# Nanobody edits against a gliding motility-associated protein domain

A lysine stands on one strand of this site, a positive charge beside a patch of tyrosine, histidine, isoleucine and valine side chains. It belongs to a bacterial gliding motility-associated C-terminal domain-containing protein, here the target of a 116-residue nanobody. Every structure and binding outcome below was computed, and nothing was measured.

Target sequence: MLICRIPEGISPNNDGFNDTFELKGYDVKSLKIYNRYGKLVYSSTNYADNWDGRSNNGDKLPVGTYYYHMIYNENAVKTGWVYVNY

Starting nanobody: EVQLVESGGGLVQAGGSLRLFCAASGFTFSSHLDAWLRQAPGKRREWVALIEDDGNTYYADSVKDRFTISRDNAKNTVSLQMNSLKPEDTAIYFCARILVFPRILWGQGTQVTVSS

Structure prediction before any mutation:
């Protein structure tokens, strides 16, 4: 199994490219996305590479930088940022 | 400023138990994930147990059903209950706090030695 570079951005405009936050090569058990104020805006268990820049309520999130916490491969953690631009 | 201090390590016979404590001093203004890691001699540091801001927990396969991570928000502490200890569990144990703004705060570590 090859672990790939985590994307630094998504462009959820339905053009078939970078529309979702794809974490290929990771077995992501928990993904949490926070806004620039530190507020949780999206969470998913057993993440399916399908976060398209919307909150869990379905609301389109503003353009900008978001922060992620991901738990993968049972008990490993990575954190970082991802830019959302439509 | 948040500082993390581990305690509770020591020497224990195989099959025994220890409870580690991690005291956080200071305030965290955002959500965080707390963790225990360990590093055995000559080995890389490995994640052992995690507790998310919502209380969900995750464990390395090697410690599942023997170790329990818990958090006491009133005391601003994180603990690791370690049961059925094996010589393979001998390591320096570190607590860590992972912040939303991607920064990891580390404690200085506490030694756990499990004799056969």
């Amino acid at each position: 199994m090859l672990i790939c570079r985590i994307p630094e951005g998504i462009s959820p405009n339905n053009d078939g490219f970078n529309d979702t936050f794809e974490l290929k090569g990771y077995d992501v058990k928990s993904l949490k996305i926070y806004n620039r104020y530190g507020k949780l805006v999206y969470s998913s268990t057993n993440y399916a590479d399908n976060w398209d820049g919307r909150s869990n309520n379905g609301d389109k999130l503003p353009v900008g930088t978001y922060y992620y916490h991901m738990i993968y491969n049972e008990n490993a953690v990575k954190t970082g940022w991802v830019y959302v631009n439509y | 400023e948040v500082q993390l201090v581990e305690s509770g390590g020591g020497l224990v016979q195989a099959g025994g138990s220890l409870r580690l404590f991690c005291a956080a001093s200071g305030f965290t203004f955002s959500s965080h994930l707390d963790a225990w890691l360990r590093q055995a001699p000559g080995k890389r540091r490995e994640w052992v147990a995690l507790i998310e801001d919502d209380g969900n927990t995750y464990y390395a396969d090697s410690v599942k059903d023997r170790f329990t991570i818990s958090r006491d928000n009133a005391k601003n502490t994180v603990s690791l209950q370690m049961n059925s200890l094996k010589p393979e569990d001998t390591a320096i144990y570190f607590c860590a706090r992972i912040l939303v703004f991607p920064r990891i705060l580390w404690g200085q570590g506490t030694q756990v030695t499990v004799s056969s």

Numbering runs sequentially along each chain, not by an antibody scheme. Edited residues always belong to the binder. A script chose the edits, and each variant was compared with its parent, the best design up to that point.

## H32->Y

H32, in CDR1, had no steady contact with the target. H32->Y left the nanobody a far weaker predicted binder, and the parent was kept. The variant had no reliable docked arrangement. The contacts did not explain this, though the larger ring may have disturbed the loop.

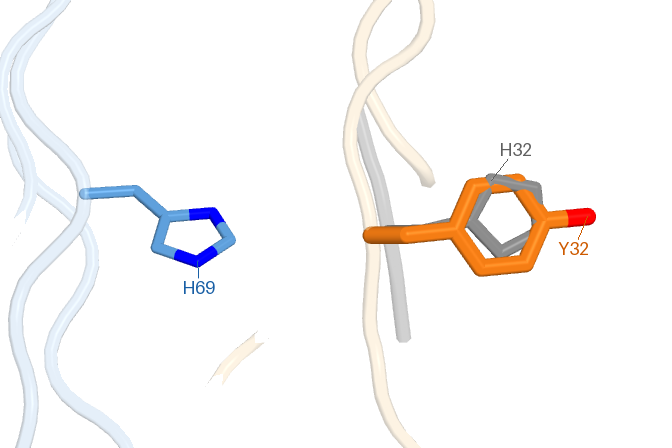
H32->Y overlaid on the parent's pose near target H69, with the old side chain gray, the new one orange and target residues blue. These views use one predicted model apiece and draw its polar contacts as dashes; the text counts only contacts that most of the models share.

## D53->N

D53, in CDR2, formed a salt bridge with target K32 and a hydrogen bond with target Y34. Relative to the parent, D53->N was predicted to bind far worse and was dropped. It could not be placed with confidence. Asparagine keeps the shape but loses the charge, which probably mattered beside the lysine.

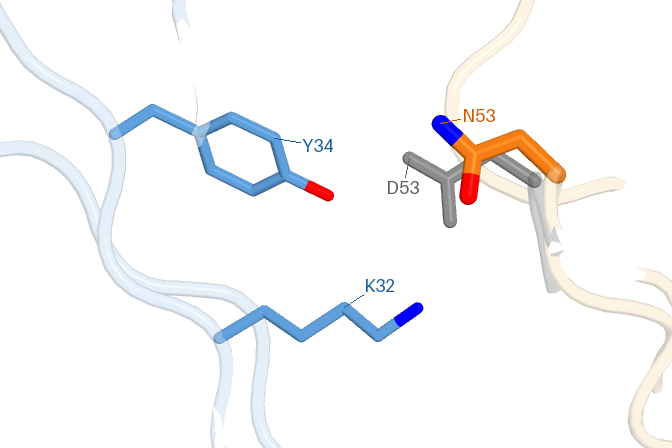
D53->N overlaid on the parent's pose, with target K32 and Y34.

## Y59->F

Y59, in CDR2, only grazed target loop residues E74 and N75. With Y59->F, predicted binding stayed about level, so the parent stood. Phenylalanine brushed the same two residues, suggesting that the hydroxyl contributed little.

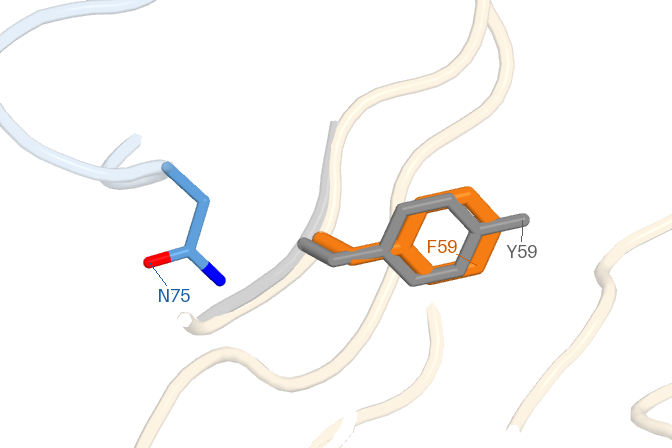
Y59->F beside target N75.

## I98->V

I98, in CDR3, lightly touched target H69 and T79. I98->V made the nanobody a much weaker binder in the model and was not kept. No convincing pose emerged. Such faint contacts did not account for so large an effect from one methyl group.

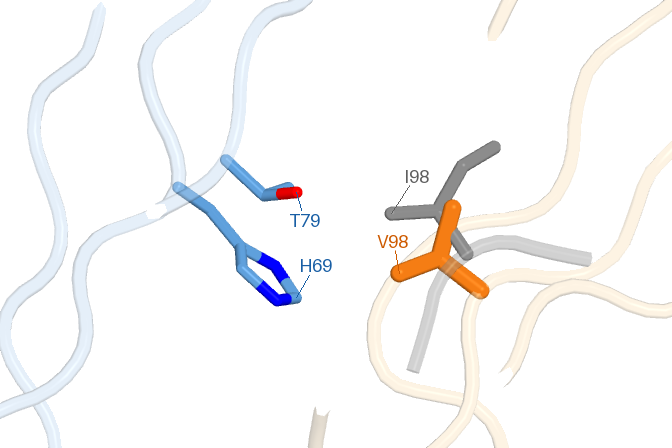
I98->V overlaid on the parent's pose, with target H69 and T79.

## L33->K

L33, in CDR1, rested against target I71 and V77. Compared with the parent, L33->K was expected to bind far worse and was discarded. Its placement was uncertain, probably because a charged amine is costly to bury against two hydrophobic side chains.

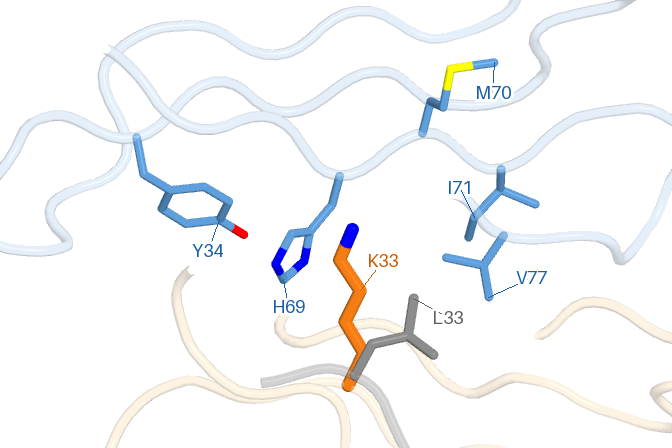
L33->K overlaid on the parent's pose, with target H69, I71 and V77.

## E52->Q

E52, in CDR2, hydrogen-bonded to target S30, formed a salt bridge with K32 and lay against I71. With E52->Q, computed binding fell sharply, and the parent remained. The variant found no dependable pose. Glutamine can still hydrogen-bond, so the missing negative charge was the likely cause.

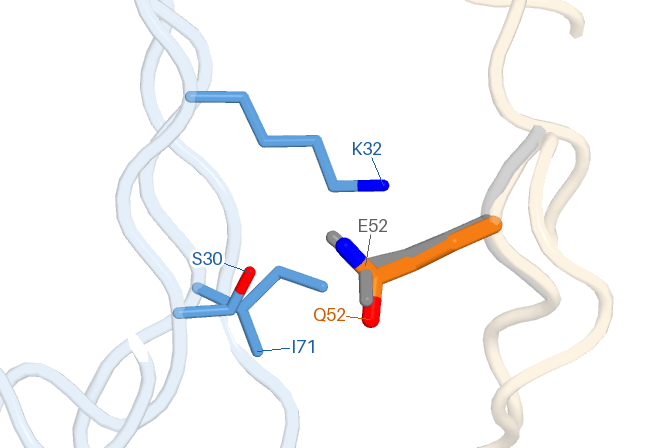
E52->Q overlaid on the parent's pose, with target S30, K32 and I71.

## F101->H

F101, in CDR3, packed against target R36 and Y67. F101->H gave a far weaker predicted binder and was set aside. No binding mode was well supported. The smaller, more polar ring may have been a poor partner for the tyrosine and arginine.

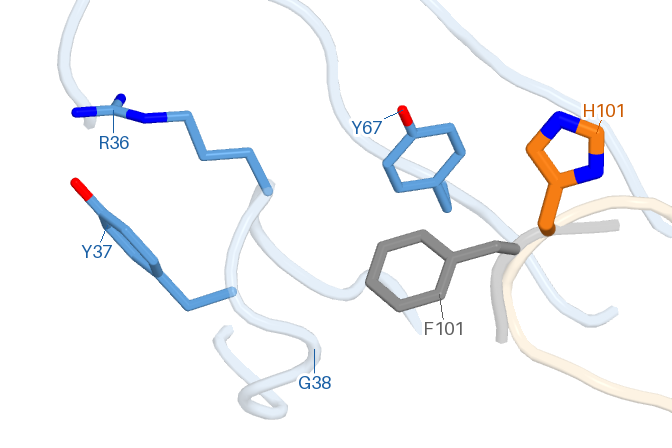
F101->H overlaid on the parent's pose, with target R36 and Y67.

## S31->P, L33->I and Y58->F

In CDR1, S31 touched target Y34, and L33 touched target I71 and V77. Y58, in CDR2, also lay against target I71. Relative to the parent, the variant with S31->P, L33->I and Y58->F was predicted to bind better, and it became the new parent.

P31 stayed on target Y34, I33 met target H69 and I71, and F58 covered target I71 and N75. Binder D53 lost its salt bridge to target K32, so that bridge was apparently dispensable in this setting. A stiffer CDR1 or closer nonpolar packing may have helped, but no single edit could be credited.

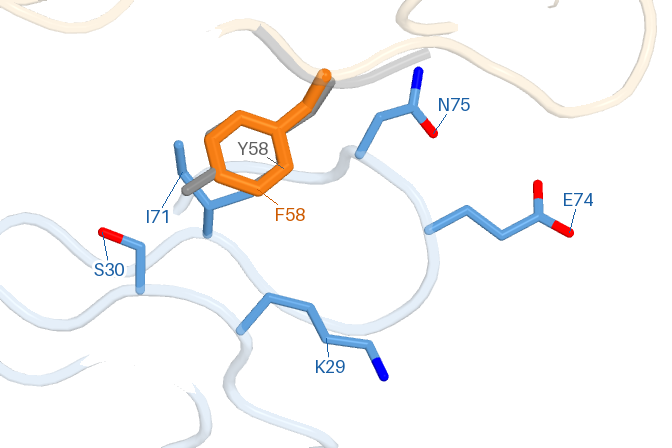
Y58->F with target K29, S30, I71, E74 and N75.

## I98->V with P31, I33 and F58

In this parent, I98 packed against target V77 and T79. With I98->V, predicted binding rose, and the edit was carried forward. V98 retained the contact with target V77. The same edit had fared very badly in the starting design, so the three intervening edits may have reseated CDR3 enough to favor a shorter side chain.

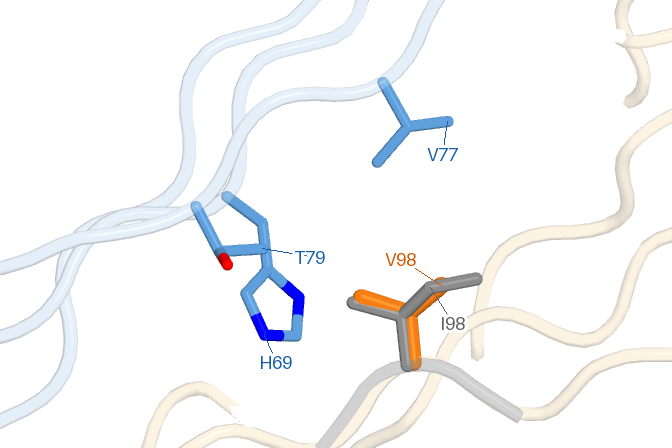
I98->V with target H69, V77 and T79.

## F58->R

F58 lay across target I71 and N75. F58->R left a far weaker binder in the prediction, and phenylalanine stayed. The variant could not be docked reliably. A flexible, charged side chain was probably a poor cover for the isoleucine, and nearby target K29 may have repelled it.

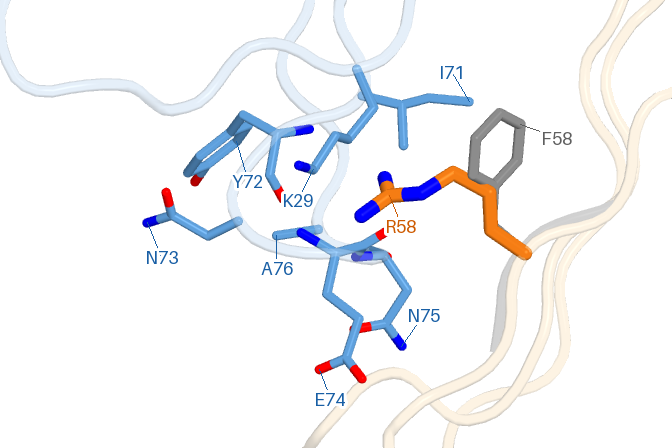
F58->R overlaid on the parent's pose, with target K29, I71, E74 and N75.

## Y59->N

Y59 still made only glancing contact with target E74 and N75. Against the parent, Y59->N was predicted to bind worse and was not adopted. N59 brushed target N75 alone. Since phenylalanine had been tolerated earlier, the ring may have helped support this edge of the binder.

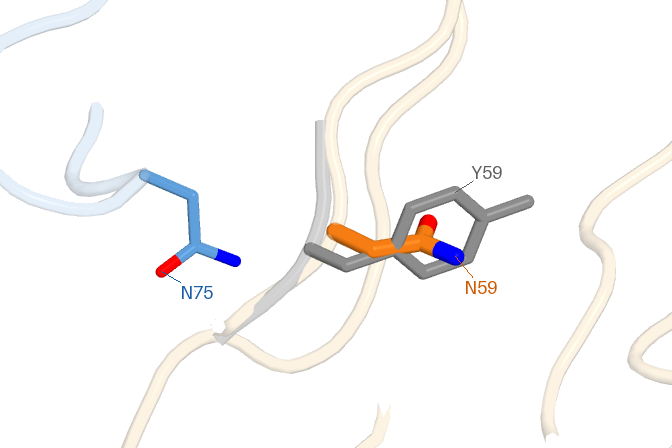
Y59->N beside target N75.

## D54->Q, F101->Y and P102->L

D54, in CDR2, formed a salt bridge with target K32. In CDR3, F101 touched target R36 and Y67, while P102 sat against target Y67, T79 and G80. With D54->Q, F101->Y and P102->L together, modelled binding dropped steeply, and all three were discarded. No credible pose remained. The lost charge, added hydroxyl or loosened backbone could each have contributed.

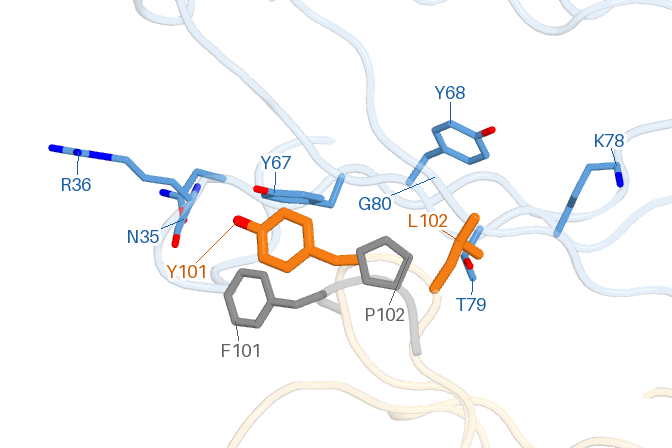
P102->L and F101->Y overlaid on the parent's pose, with target R36, Y67, T79 and G80.

## I33->V

I33 packed against target H69 and I71. I33->V produced a much weaker predicted binder, so isoleucine was retained. The variant lacked a trustworthy pose. Leucine and isoleucine had both been accommodated here, suggesting that valine was too short to fill the space.

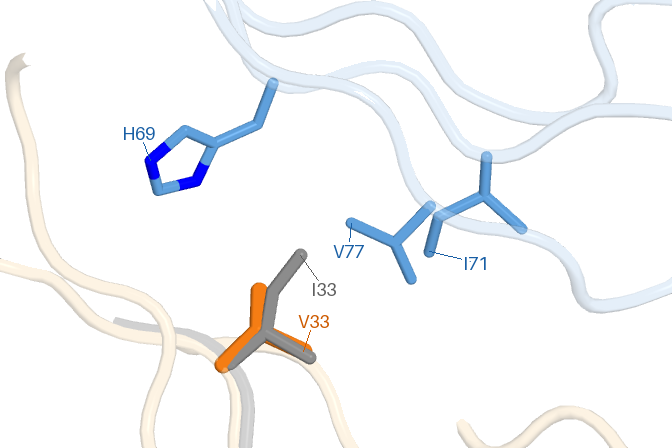
I33->V overlaid on the parent's pose, with target H69, I71 and V77.

## F58->L

F58 rested on target I71 and N75. Relative to the parent, F58->L was expected to bind far worse and was dropped. Its position on the target was unresolved. Taken with the arginine variant, this suggested a need for a flat aromatic ring, beyond hydrophobicity alone.

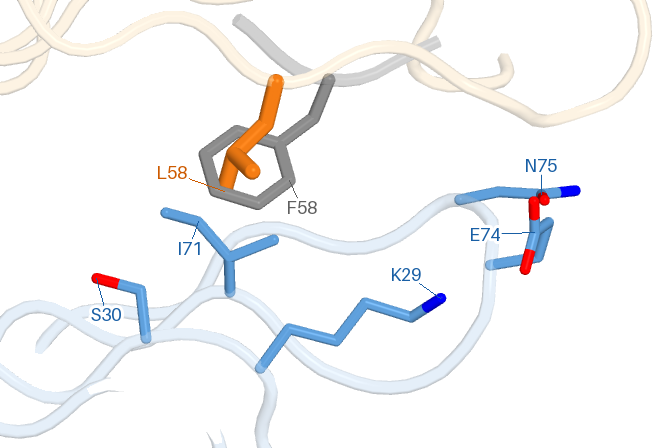
F58->L with target K29, S30, I71, E74 and N75.

## P31->I

P31 sat against target Y34. With P31->I, predicted binding fell a long way, and proline was kept. I31 made no lasting target contact. Instead, binder H32 packed against and hydrogen-bonded to target Y34, while binder I33 traded target H69 for V77. The bulky, branched residue seemed to rearrange a loop that had accommodated compact serine and proline.

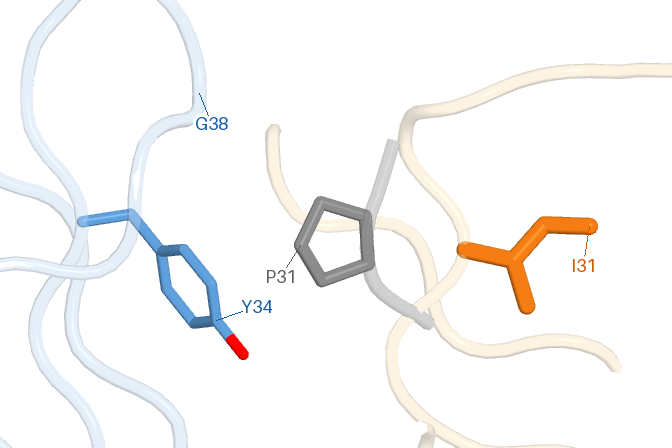
P31->I with target Y34 and G38.

## E52->L

E52 still engaged target S30, K32 and I71. E52->L left the nanobody a far weaker computed binder, and the parent stood. Docking was inconclusive. Leucine might suit the target's isoleucine but offers nothing polar to its serine or lysine. As with glutamine, losing the carboxylate was the likely problem.

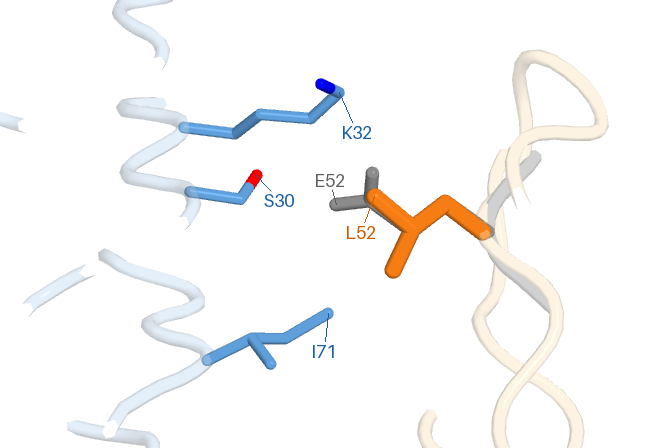
E52->L overlaid on the parent's pose, with target S30, K32 and I71.

## L50->A

L50, in CDR2, pressed against target I71, N75 and V77. Compared with the parent, L50->A was predicted to bind better and became the new parent. A50 only skimmed those residues, and binder I33 shifted its packing from target I71 to V77. Leucine may have crowded the interface, with alanine letting its neighbors settle.

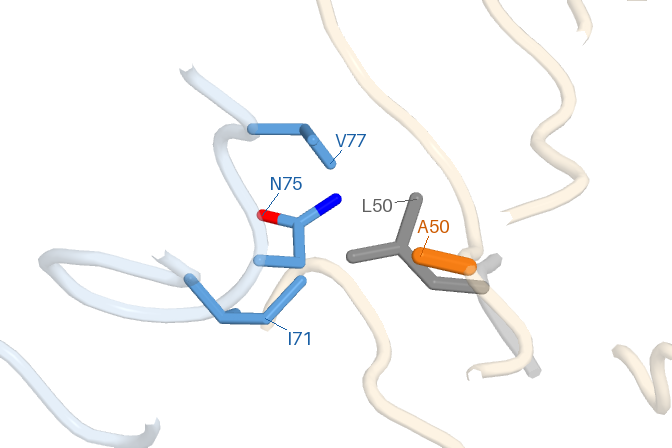
L50->A with target I71, N75 and V77.

## F58->Y, Y59->W and V100->I

F58 covered target I71 and N75, Y59 grazed target E74 and N75, and V100, in CDR3, lay against target Y34 and Y67. With F58->Y, Y59->W and V100->I, predicted binding went down, and the parent was kept.

Y58 touched target K29, S30 and I71, W59 made a backbone hydrogen bond with target N75, and I100 added target G38 to valine's contacts. Binder I33 regained target I71, but framework W47 lost its backbone hydrogen bond with target N75. The extra bulk may have displaced that loop, although the edits could not be judged separately.

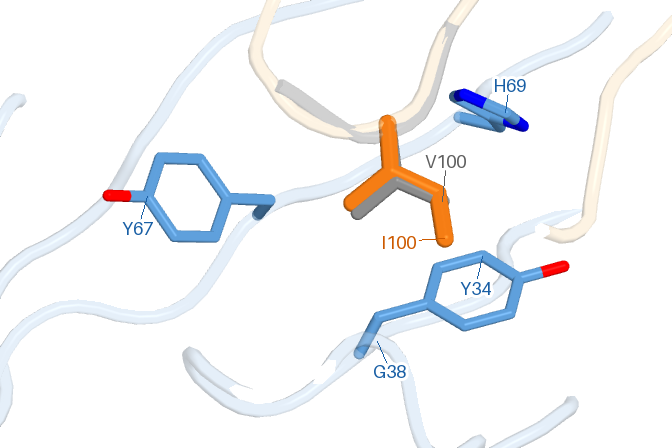
V100->I with target Y34, G38, Y67 and H69.

## The resulting design

The best design carried S31->P, L33->I, L50->A, Y58->F and I98->V. It was predicted to bind far better than the start, with moderate confidence in the modelled interface.

Final nanobody: EVQLVESGGGLVQAGGSLRLFCAASGFTFSPHIDAWLRQAPGKRREWVAAIEDDGNTFYADSVKDRFTISRDNAKNTVSLQMNSLKPEDTAIYFCARVLVFPRILWGQGTQVTVSS

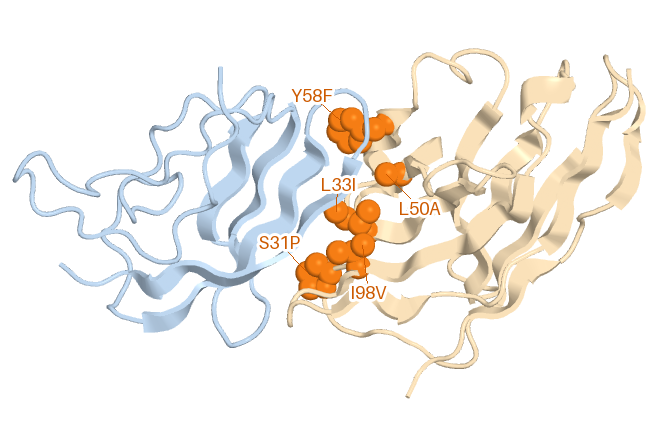
The final complex, with the target pale blue, the binder pale orange and side chains that differ from the start as orange spheres.

## What this target wants

The predictions favored acidic residues facing target K32, with binder E52 and D54 forming the final salt bridges. Replacing E52 or D53 with a neutral residue was strongly disfavored, although the D53 bridge did not persist.

Around target H69, I71 and V77, they favored nonpolar side chains of the right size: isoleucine at binder position 33, alanine at 50, phenylalanine at 58 and, once the other positions had changed, valine at 98. Target Y34 and Y67 were covered by binder P31, V100, F101 and P102. Backbone hydrogen bonds from binder W47 and V48 to target N75, D61 to target E74, and L99 to target H69 completed the modelled interface.

The predictions argued against positive charge or smaller aliphatic residues at binder positions 33 and 58, isoleucine at 31, tyrosine at 32, asparagine at 59 and histidine at 101. More contact was not reliably better, and an edit's predicted effect could reverse with its parent.